# Nanobody design against the rice response regulator ORR3

The target is ORR3, a two-component response regulator from rice (Oryza sativa subsp. indica). The site comprises two helical segments and a strand, and mixes charged side chains with hydrophobic ones. All structures and binding effects described here are predicted by computation, and none is measured.

Target sequence: MSTKTVPEPEPHVLAVDDSIVDRTVISRLLRSSKYRVTTVDSGKRALEVLSLDRNVHMIITDYCMPEMTGFDLLKRVKESAELKEIPVVLMSSENSPTRIRRCLEEGAEDFLIKPVRPSDVSRLCNRVIMK

Starting nanobody: QVQLQESGGGLVQAGGSLRLSCAASGRTVEDYATGWYRQAPGKEREFVATIRVGKRTKYADSVKGRFTISRDNAKNTVYLQMNSLKPEDTAVYYCAAGPLGGGRRYDRPEEYDYWGQGTQVTVSS

In silico complex, binder last:
């Protein structure tokens, strides 16, 4: 019988997506891989979480969100001296090479095309979190 | 579709230099990861270097410090500058292009969809 008593247990992922369906899917995939997950439904709420708790090992965000896109969130994180080292991964249902390139140029760690599969999450997290 | 054409191979003495070019047509090199691989007779194809958008490069340990990969977006071309060449560098050199993103590891050949036909590099003692 194992317990959750280790002071620094699973790595923490902040998942950002305004779609309740997509947010639920990514949260389930990450938790099944033993990550601690905080989910929020907007970029502004993501920034609120980050202002209170900087123990986030990866941010994964949808690109297309009202008011603050995943790209806007990426820029805010990478412009912050306190947050810029946190890897940011974007998700989108649109496979646009130009959009992908722009995100990577702005410092995104990676870009995933929806639907995101368990193997995508495993490869990504092993490379990004478990370095 | 992406078509890749390598050039710049040849015969060179040990200690010499060569610059390989990988010219792309069909799509811009900015939208792809580009890698260089090499294959000596009787050996498996081995990773040499890769470049993708930004300054994200990676090199095989055997060439680190001697080879430099770079990209010229205006000419739609990726280069491999090879300095301090050794006889062990003798091989056919291939360039390859693959999509960005998707959690891909670009030191793996299966991540690349398009391959050139190769250019021979021969390093003599």
């Amino acid at each position: 019988m194992s317990t959750k008593t280790v002071p620094e247990p699973e790595p923490h992922v902040l998942a950002v997506d305004d779609s309740i369906v997509d947010r639920t899917v990514i949260s389930r995939l990450l938790r099944s891989s033993k990550y601690r997950v905080t989910t929020v439904d907007s970029g502004k709420r993501a920034l609120e979480v980050l202002s209170l708790d900087r123990n986030v090992h990866m941010i994964i965000t949808d690109y297309c969100m009202p008011e603050m896109t995943g790209f806007d969130l990426l820029k805010r994180v990478k412009e912050s001296a306190e947050l810029k080292e946190i890897p940011v991964v974007l998700m989108s249902s649109e496979n646009s090479p130009t959009r992908i390139r722009r995100c990577l140029e702005e410092g995104a760690e990676d870009f995933l095309i929806k639907p995101v599969r368990p193997s995508d999450v495993s490869r990504l997290c092993n490379r990004v979190i478990m370095k | 579709q992406v078509q890749l054409q390598e050039s710049g191979g040849g015969l060179v003495q040990a200690g010499g230099s060569l610059r390989l070019s990988c010219a792309a047509s069909g799509r811009t090199v900015e939208d792809y990861a580009t890698g260089w691989y090499r294959q000596a007779p009787g050996k498996e194809r081995e990773f040499v270097a890769t470049i993708r958008v930004g300054k994200r490069t990676k090199y095989a340990d055997s060439v680190k410090g001697r080879f430099t990969i770079s990209r010229d977006n205006a000419k739609n071309t990726v280069y491999l500058q090879m300095n301090s060449l050794k006889p062990e560098d003798t091989a056919v050199y291939y360039c390859a292009a693959g999509p960005l993103g998707g959690g891909r590891r670009y030191d793996r050949p299966e991540e690349y969809d398009y391959w050139g036909q190769g250019t021979q590099v021969t390093v003599s003692s």

Residues are numbered sequentially along each chain, not by an antibody scheme. Each trial mutates the baseline, meaning the best design so far, and is compared with it.

## The CDR3 backbone and CDR1

Trial 1 combines G102R and G103N in CDR3. Both glycine backbones hydrogen-bond to target Asp110, and binder Gly102 also bonds to target Arg123 and the backbone of target Phe111. The variant is far inferior by the score and is dropped. No reliable binding pose emerges, perhaps because side chains crowd the close approach to the strand, though neither mutation can be singled out.

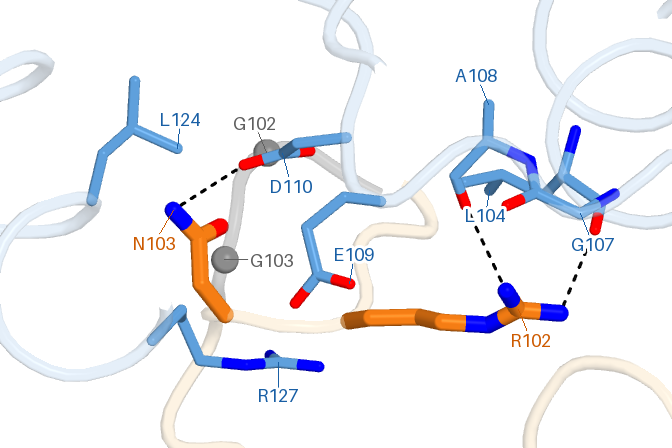
G102R and G103N near target Asp110 and Leu124, with the old binder overlaid on the new pose, old side chains in gray, new ones in orange and target residues in blue. Dashes in these pictures mark polar contacts in a single prediction; the text counts only contacts that most of the models share.

Trial 2 makes E30R in CDR1, where the glutamate rests against target Arg101 and near the like-charged target Glu105. The score is essentially unchanged, and the baseline stands. The arginine forms a salt bridge with Glu105 but still lies against Arg101, so it plausibly trades one repulsion for another.

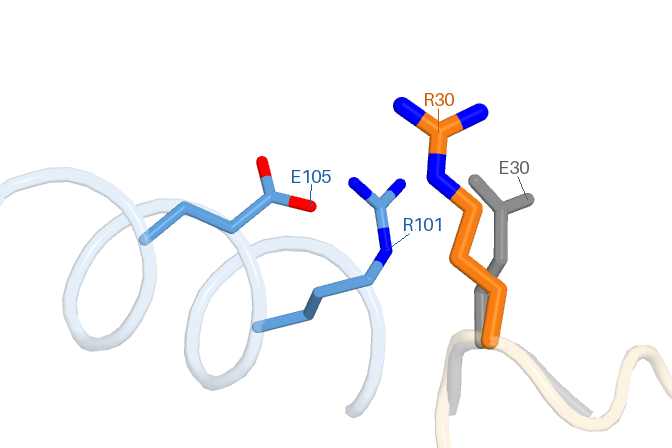
E30R beside target Arg101 and Glu105.

Trial 3 pairs E30R with G103I, replacing the same glutamate and a glycine whose backbone bonds to target Asp110. By the score this design is far superior, and both mutations enter the baseline. Binder Ile103 keeps the backbone bond and nestles against target Leu112, Asp120, Arg123 and Leu124. Elsewhere, binder Asp31 gains a hydrogen bond to target Thr98, while binder Gly102 loses its bond to Arg123. Since E30R alone is neutral, the gain probably comes from isoleucine covering a partly hydrophobic patch that glycine leaves open.

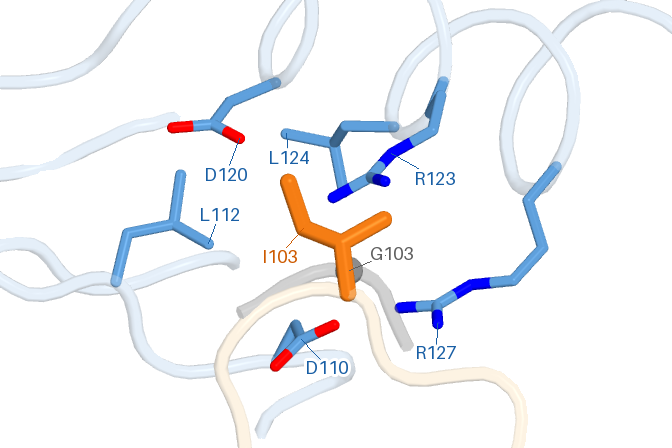
G103I among target Leu112, Asp120, Arg123 and Leu124.

Trial 4 applies I103L to the isoleucine on that patch. Leucine is superior by the score and is carried forward. It retains those contacts, adds packing against target Asp110 and makes a backbone hydrogen bond to target Arg123. Branching farther from the backbone may let it fit more closely.

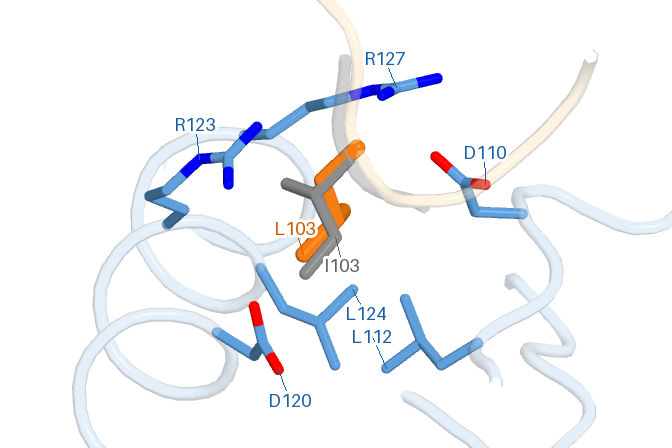
I103L with target Asp110, Leu112, Arg123 and Leu124.

## CDR2 and a CDR3 glycine

Trial 5 introduces V53Y and G101K. Binder Val53 sits against target Leu104 and Glu105, while binder Gly101 only grazes target Ile100, Leu104, Asp110 and Phe111. The pair is far inferior by the score and is discarded. The binder cannot be placed with confidence, and either larger side chain could be the obstacle.

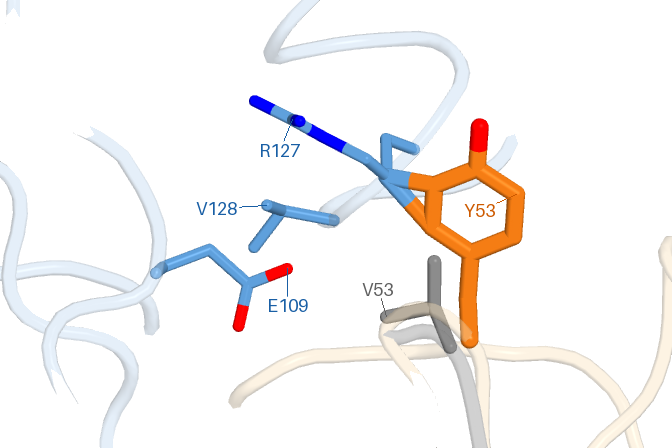
V53Y near target Glu109, Arg127 and Val128, with the old binder overlaid on the new pose.

Trial 6 tests R52T, removing a CDR2 arginine that lies near target Arg127 in some models. The result is inferior by the score, so the arginine stays. Threonine makes no stable target contact. Binder Glu111 gains a salt bridge to target Arg123, but binder Arg30 and Val53 lose contacts with target Glu105, as does binder Leu100 with target Leu104. A large residue at position 52 may help support the neighboring loops.

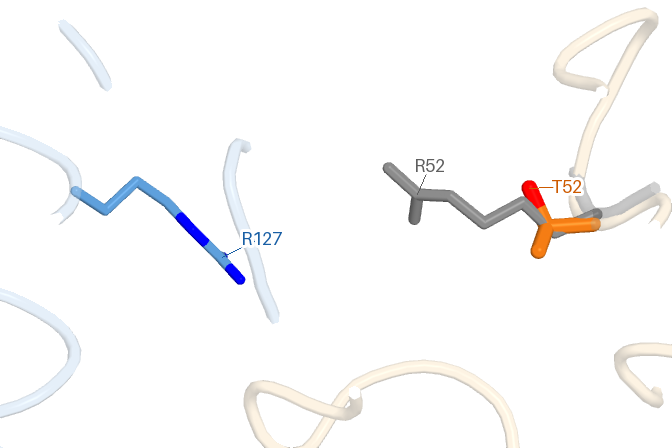
R52T and target Arg127.

Trial 7 makes R52Y, K55D and R56K. Binder Arg52 is near target Arg127, binder Lys55 has no lasting contact, and binder Arg56 brushes target Leu104 and Ala108. Superior by the score, the triple mutant becomes the baseline. None of the new residues engages the target consistently, and binder Leu100 loses its contact with Leu104, so the contacts do not explain the gain or show which mutation supplies it.

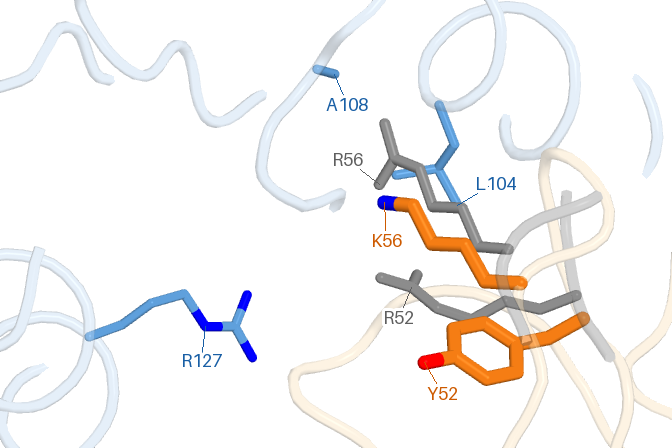
R56K and R52Y with target Leu104, Ala108 and Arg127.

## Along the CDR3 loop

Trial 8 makes G102I at the glycine whose backbone bonds to target Asp110 and Phe111. This variant is far inferior by the score, and glycine is retained. No dependable pose is found. As in trial 1, the likely cause is a lack of room beside the strand, or a backbone conformation that favors glycine.

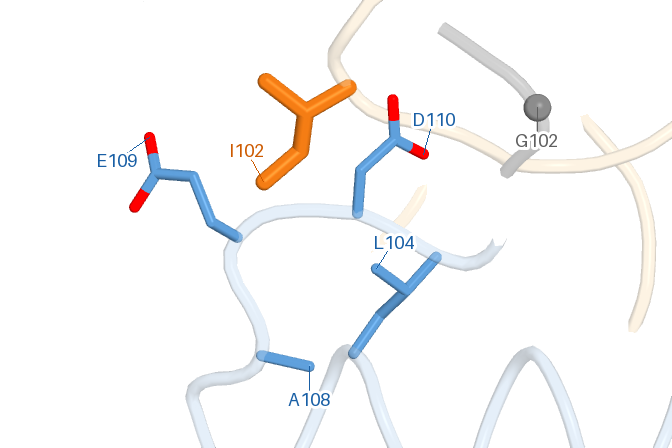
G102I near target Leu104 and Asp110, with the old binder overlaid on the new pose.

In trial 9, L100R replaces a leucine that leans on target Arg101. The mutant is far inferior by the score and is set aside. Its placement on the target is uncertain, but repulsion between the two arginines is a plausible cause.

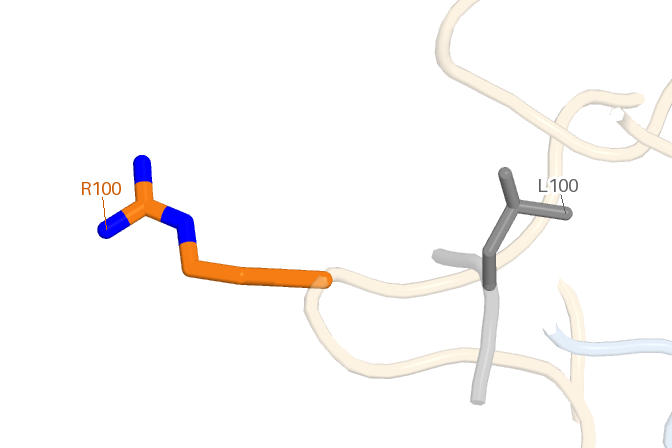
L100R, with the old binder overlaid on the new pose and no target residue close enough to draw.

Trial 10 uses E111D to shorten a binder glutamate that has no persistent target contact. The design is superior by the score and becomes the baseline. Aspartate also lacks a steady partner, so the contacts leave the improvement unexplained.

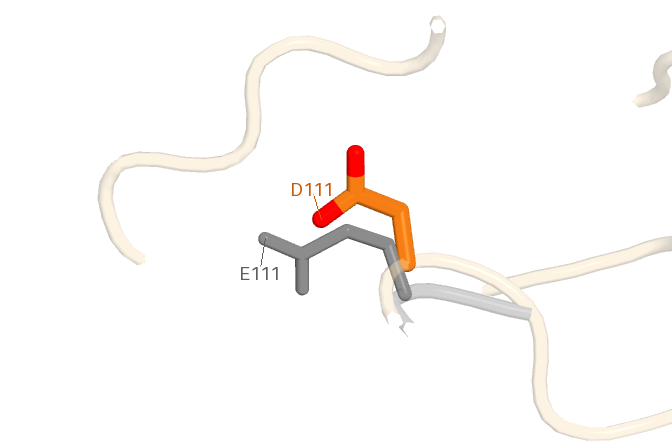
E111D, with no target residue close enough to draw.

Trial 11 makes L103S, replacing the leucine that lies against target Leu112, Asp120, Arg123 and Leu124. Serine is inferior by the score and is not kept. It hydrogen-bonds to target Asp110 and Arg123 but retains packing only with Arg123. The polar bonds apparently fail to compensate for uncovering the two target leucines.

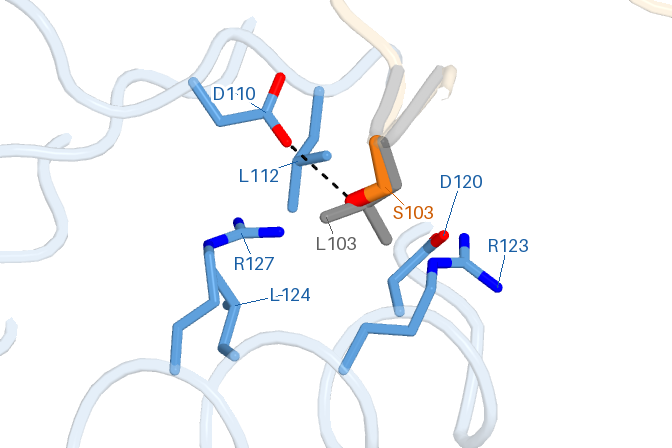
L103S with target Asp110, Leu112, Arg123 and Leu124.

## Around the target's Arg101 helix

Trial 12 combines R30Y and Y32H in CDR1. Binder Arg30 touches target Arg101 and pairs with target Glu105, while binder Tyr32 rests on target Pro97. By the score the combination is far inferior, and the baseline holds. With no trustworthy pose, the loss cannot be traced to a particular contact or mutation.

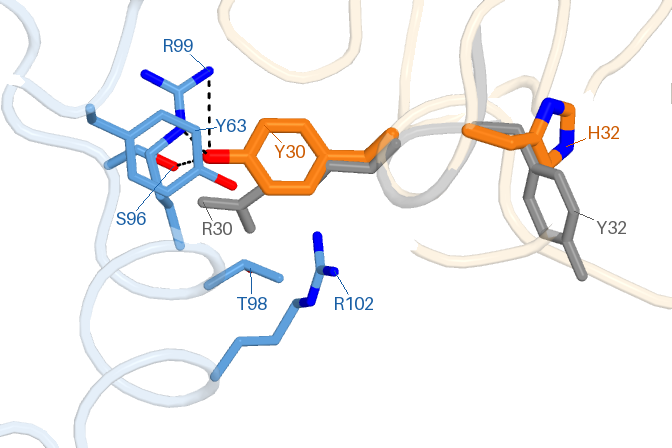
R30Y and Y32H near target Tyr63, Thr98 and Arg102, with the old binder overlaid on the new pose.

Trial 13 tests D31Q. The aspartate contacts target Pro97, packs against and hydrogen-bonds to target Thr98, and forms a salt bridge with target Arg101. Glutamine is far inferior by the score and is rejected. It keeps the Pro97 contact and the Thr98 bond but loses the salt bridge and the Thr98 packing, and binder Leu103 loses its bond to target Arg123. The missing negative charge is probably the main cost.

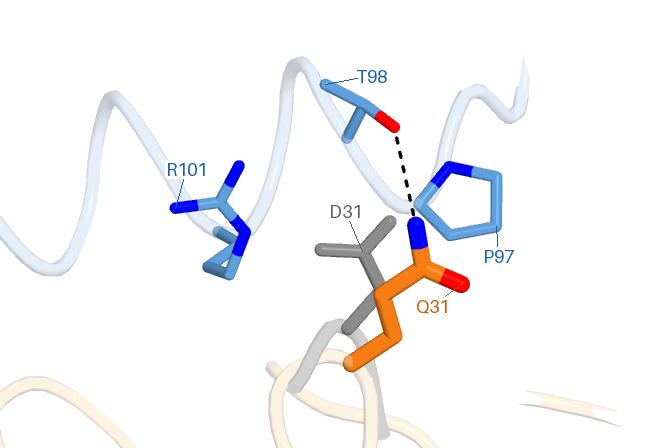
D31Q with target Pro97, Thr98 and Arg101.

Trial 14 makes G101H, where the glycine lightly touches target Ile100, Leu104, Asp110 and Phe111. The variant is far inferior by the score, leaving the baseline in place. Histidine packs against target Ile100, Phe111 and Ile113, and binder Leu100 and Leu103 also gain contacts. These additions do not account for the loss, which may reflect strain in a loop suited to glycine.

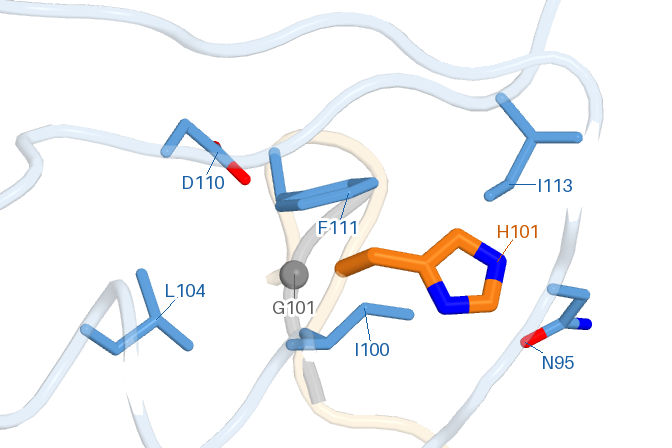
G101H among target Ile100, Phe111 and Ile113.

Trial 15 brings together R30A, Y32F and G54K. Binder Arg30 contacts target Arg101 and Glu105, binder Tyr32 meets target Pro97, and binder Gly54 just reaches Glu105. The score is about level with the baseline, and the mutations are not adopted. Ala30 still touches Arg101 but has no salt bridge, and Phe32 loses Pro97. Lys54 packs against Glu105 and bonds to its backbone. Binder Arg27 picks up Pro97, while binder Leu103 loses its bond to target Arg123. These gains and losses may roughly cancel.

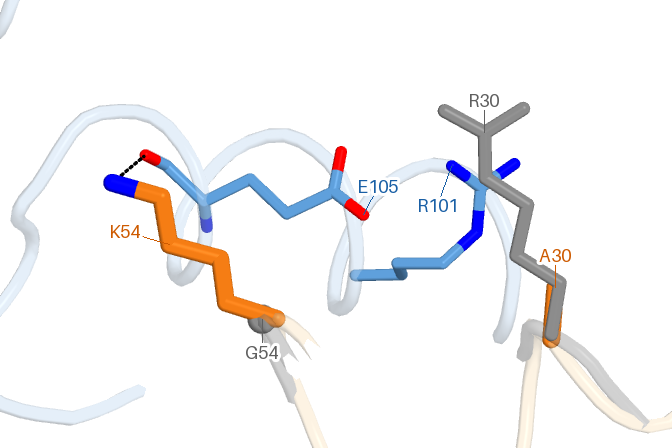
R30A and G54K with target Arg101 and Glu105.

## The interface as a whole

The best design is that of trial 10, which carries E30R, R52Y, K55D, R56K, G103L and E111D. It is far superior to the starting nanobody by the score, and its interface is predicted with confidence.

Final sequence: QVQLQESGGGLVQAGGSLRLSCAASGRTVRDYATGWYRQAPGKEREFVATIYVGDKTKYADSVKGRFTISRDNAKNTVYLQMNSLKPEDTAVYYCAAGPLGGLRRYDRPEDYDYWGQGTQVTVSS

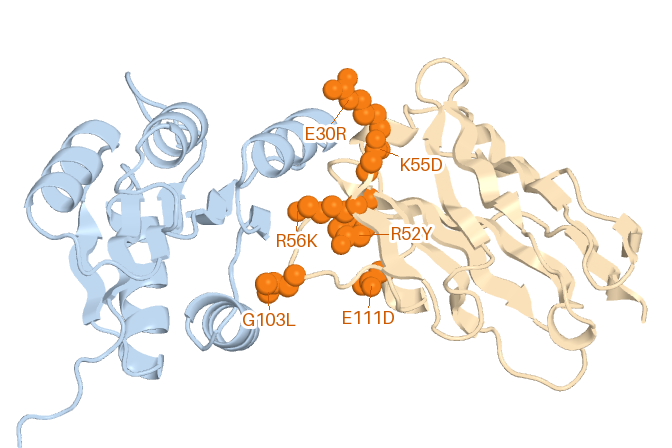
The final complex, with the target in pale blue, the binder in pale orange and side chains that differ from the start as orange spheres.

The predictions favor a CDR3 whose backbone bonds to target Asp110 and Phe111 and which places a hydrophobic side chain against target Leu112 and Leu124. Leucine is the best residue tried for that role, at binder position 103. On the Arg101 helix, they favor binder Asp31 for its salt bridge, with binder Leu100 and Val53 supplying nonpolar packing. Binder Arg30 and Tyr32 add contacts but are replaceable in at least one combination. The CDR2 set of Tyr52, Asp55 and Lys56 is also favored, as is binder Asp111, without steady target contacts to explain either.

The changes to avoid in the binder are bulky replacements for Gly101 or Gly102, arginine at position 100, loss of the negative charge at position 31, and the small polar residues serine at position 103 and threonine at position 52.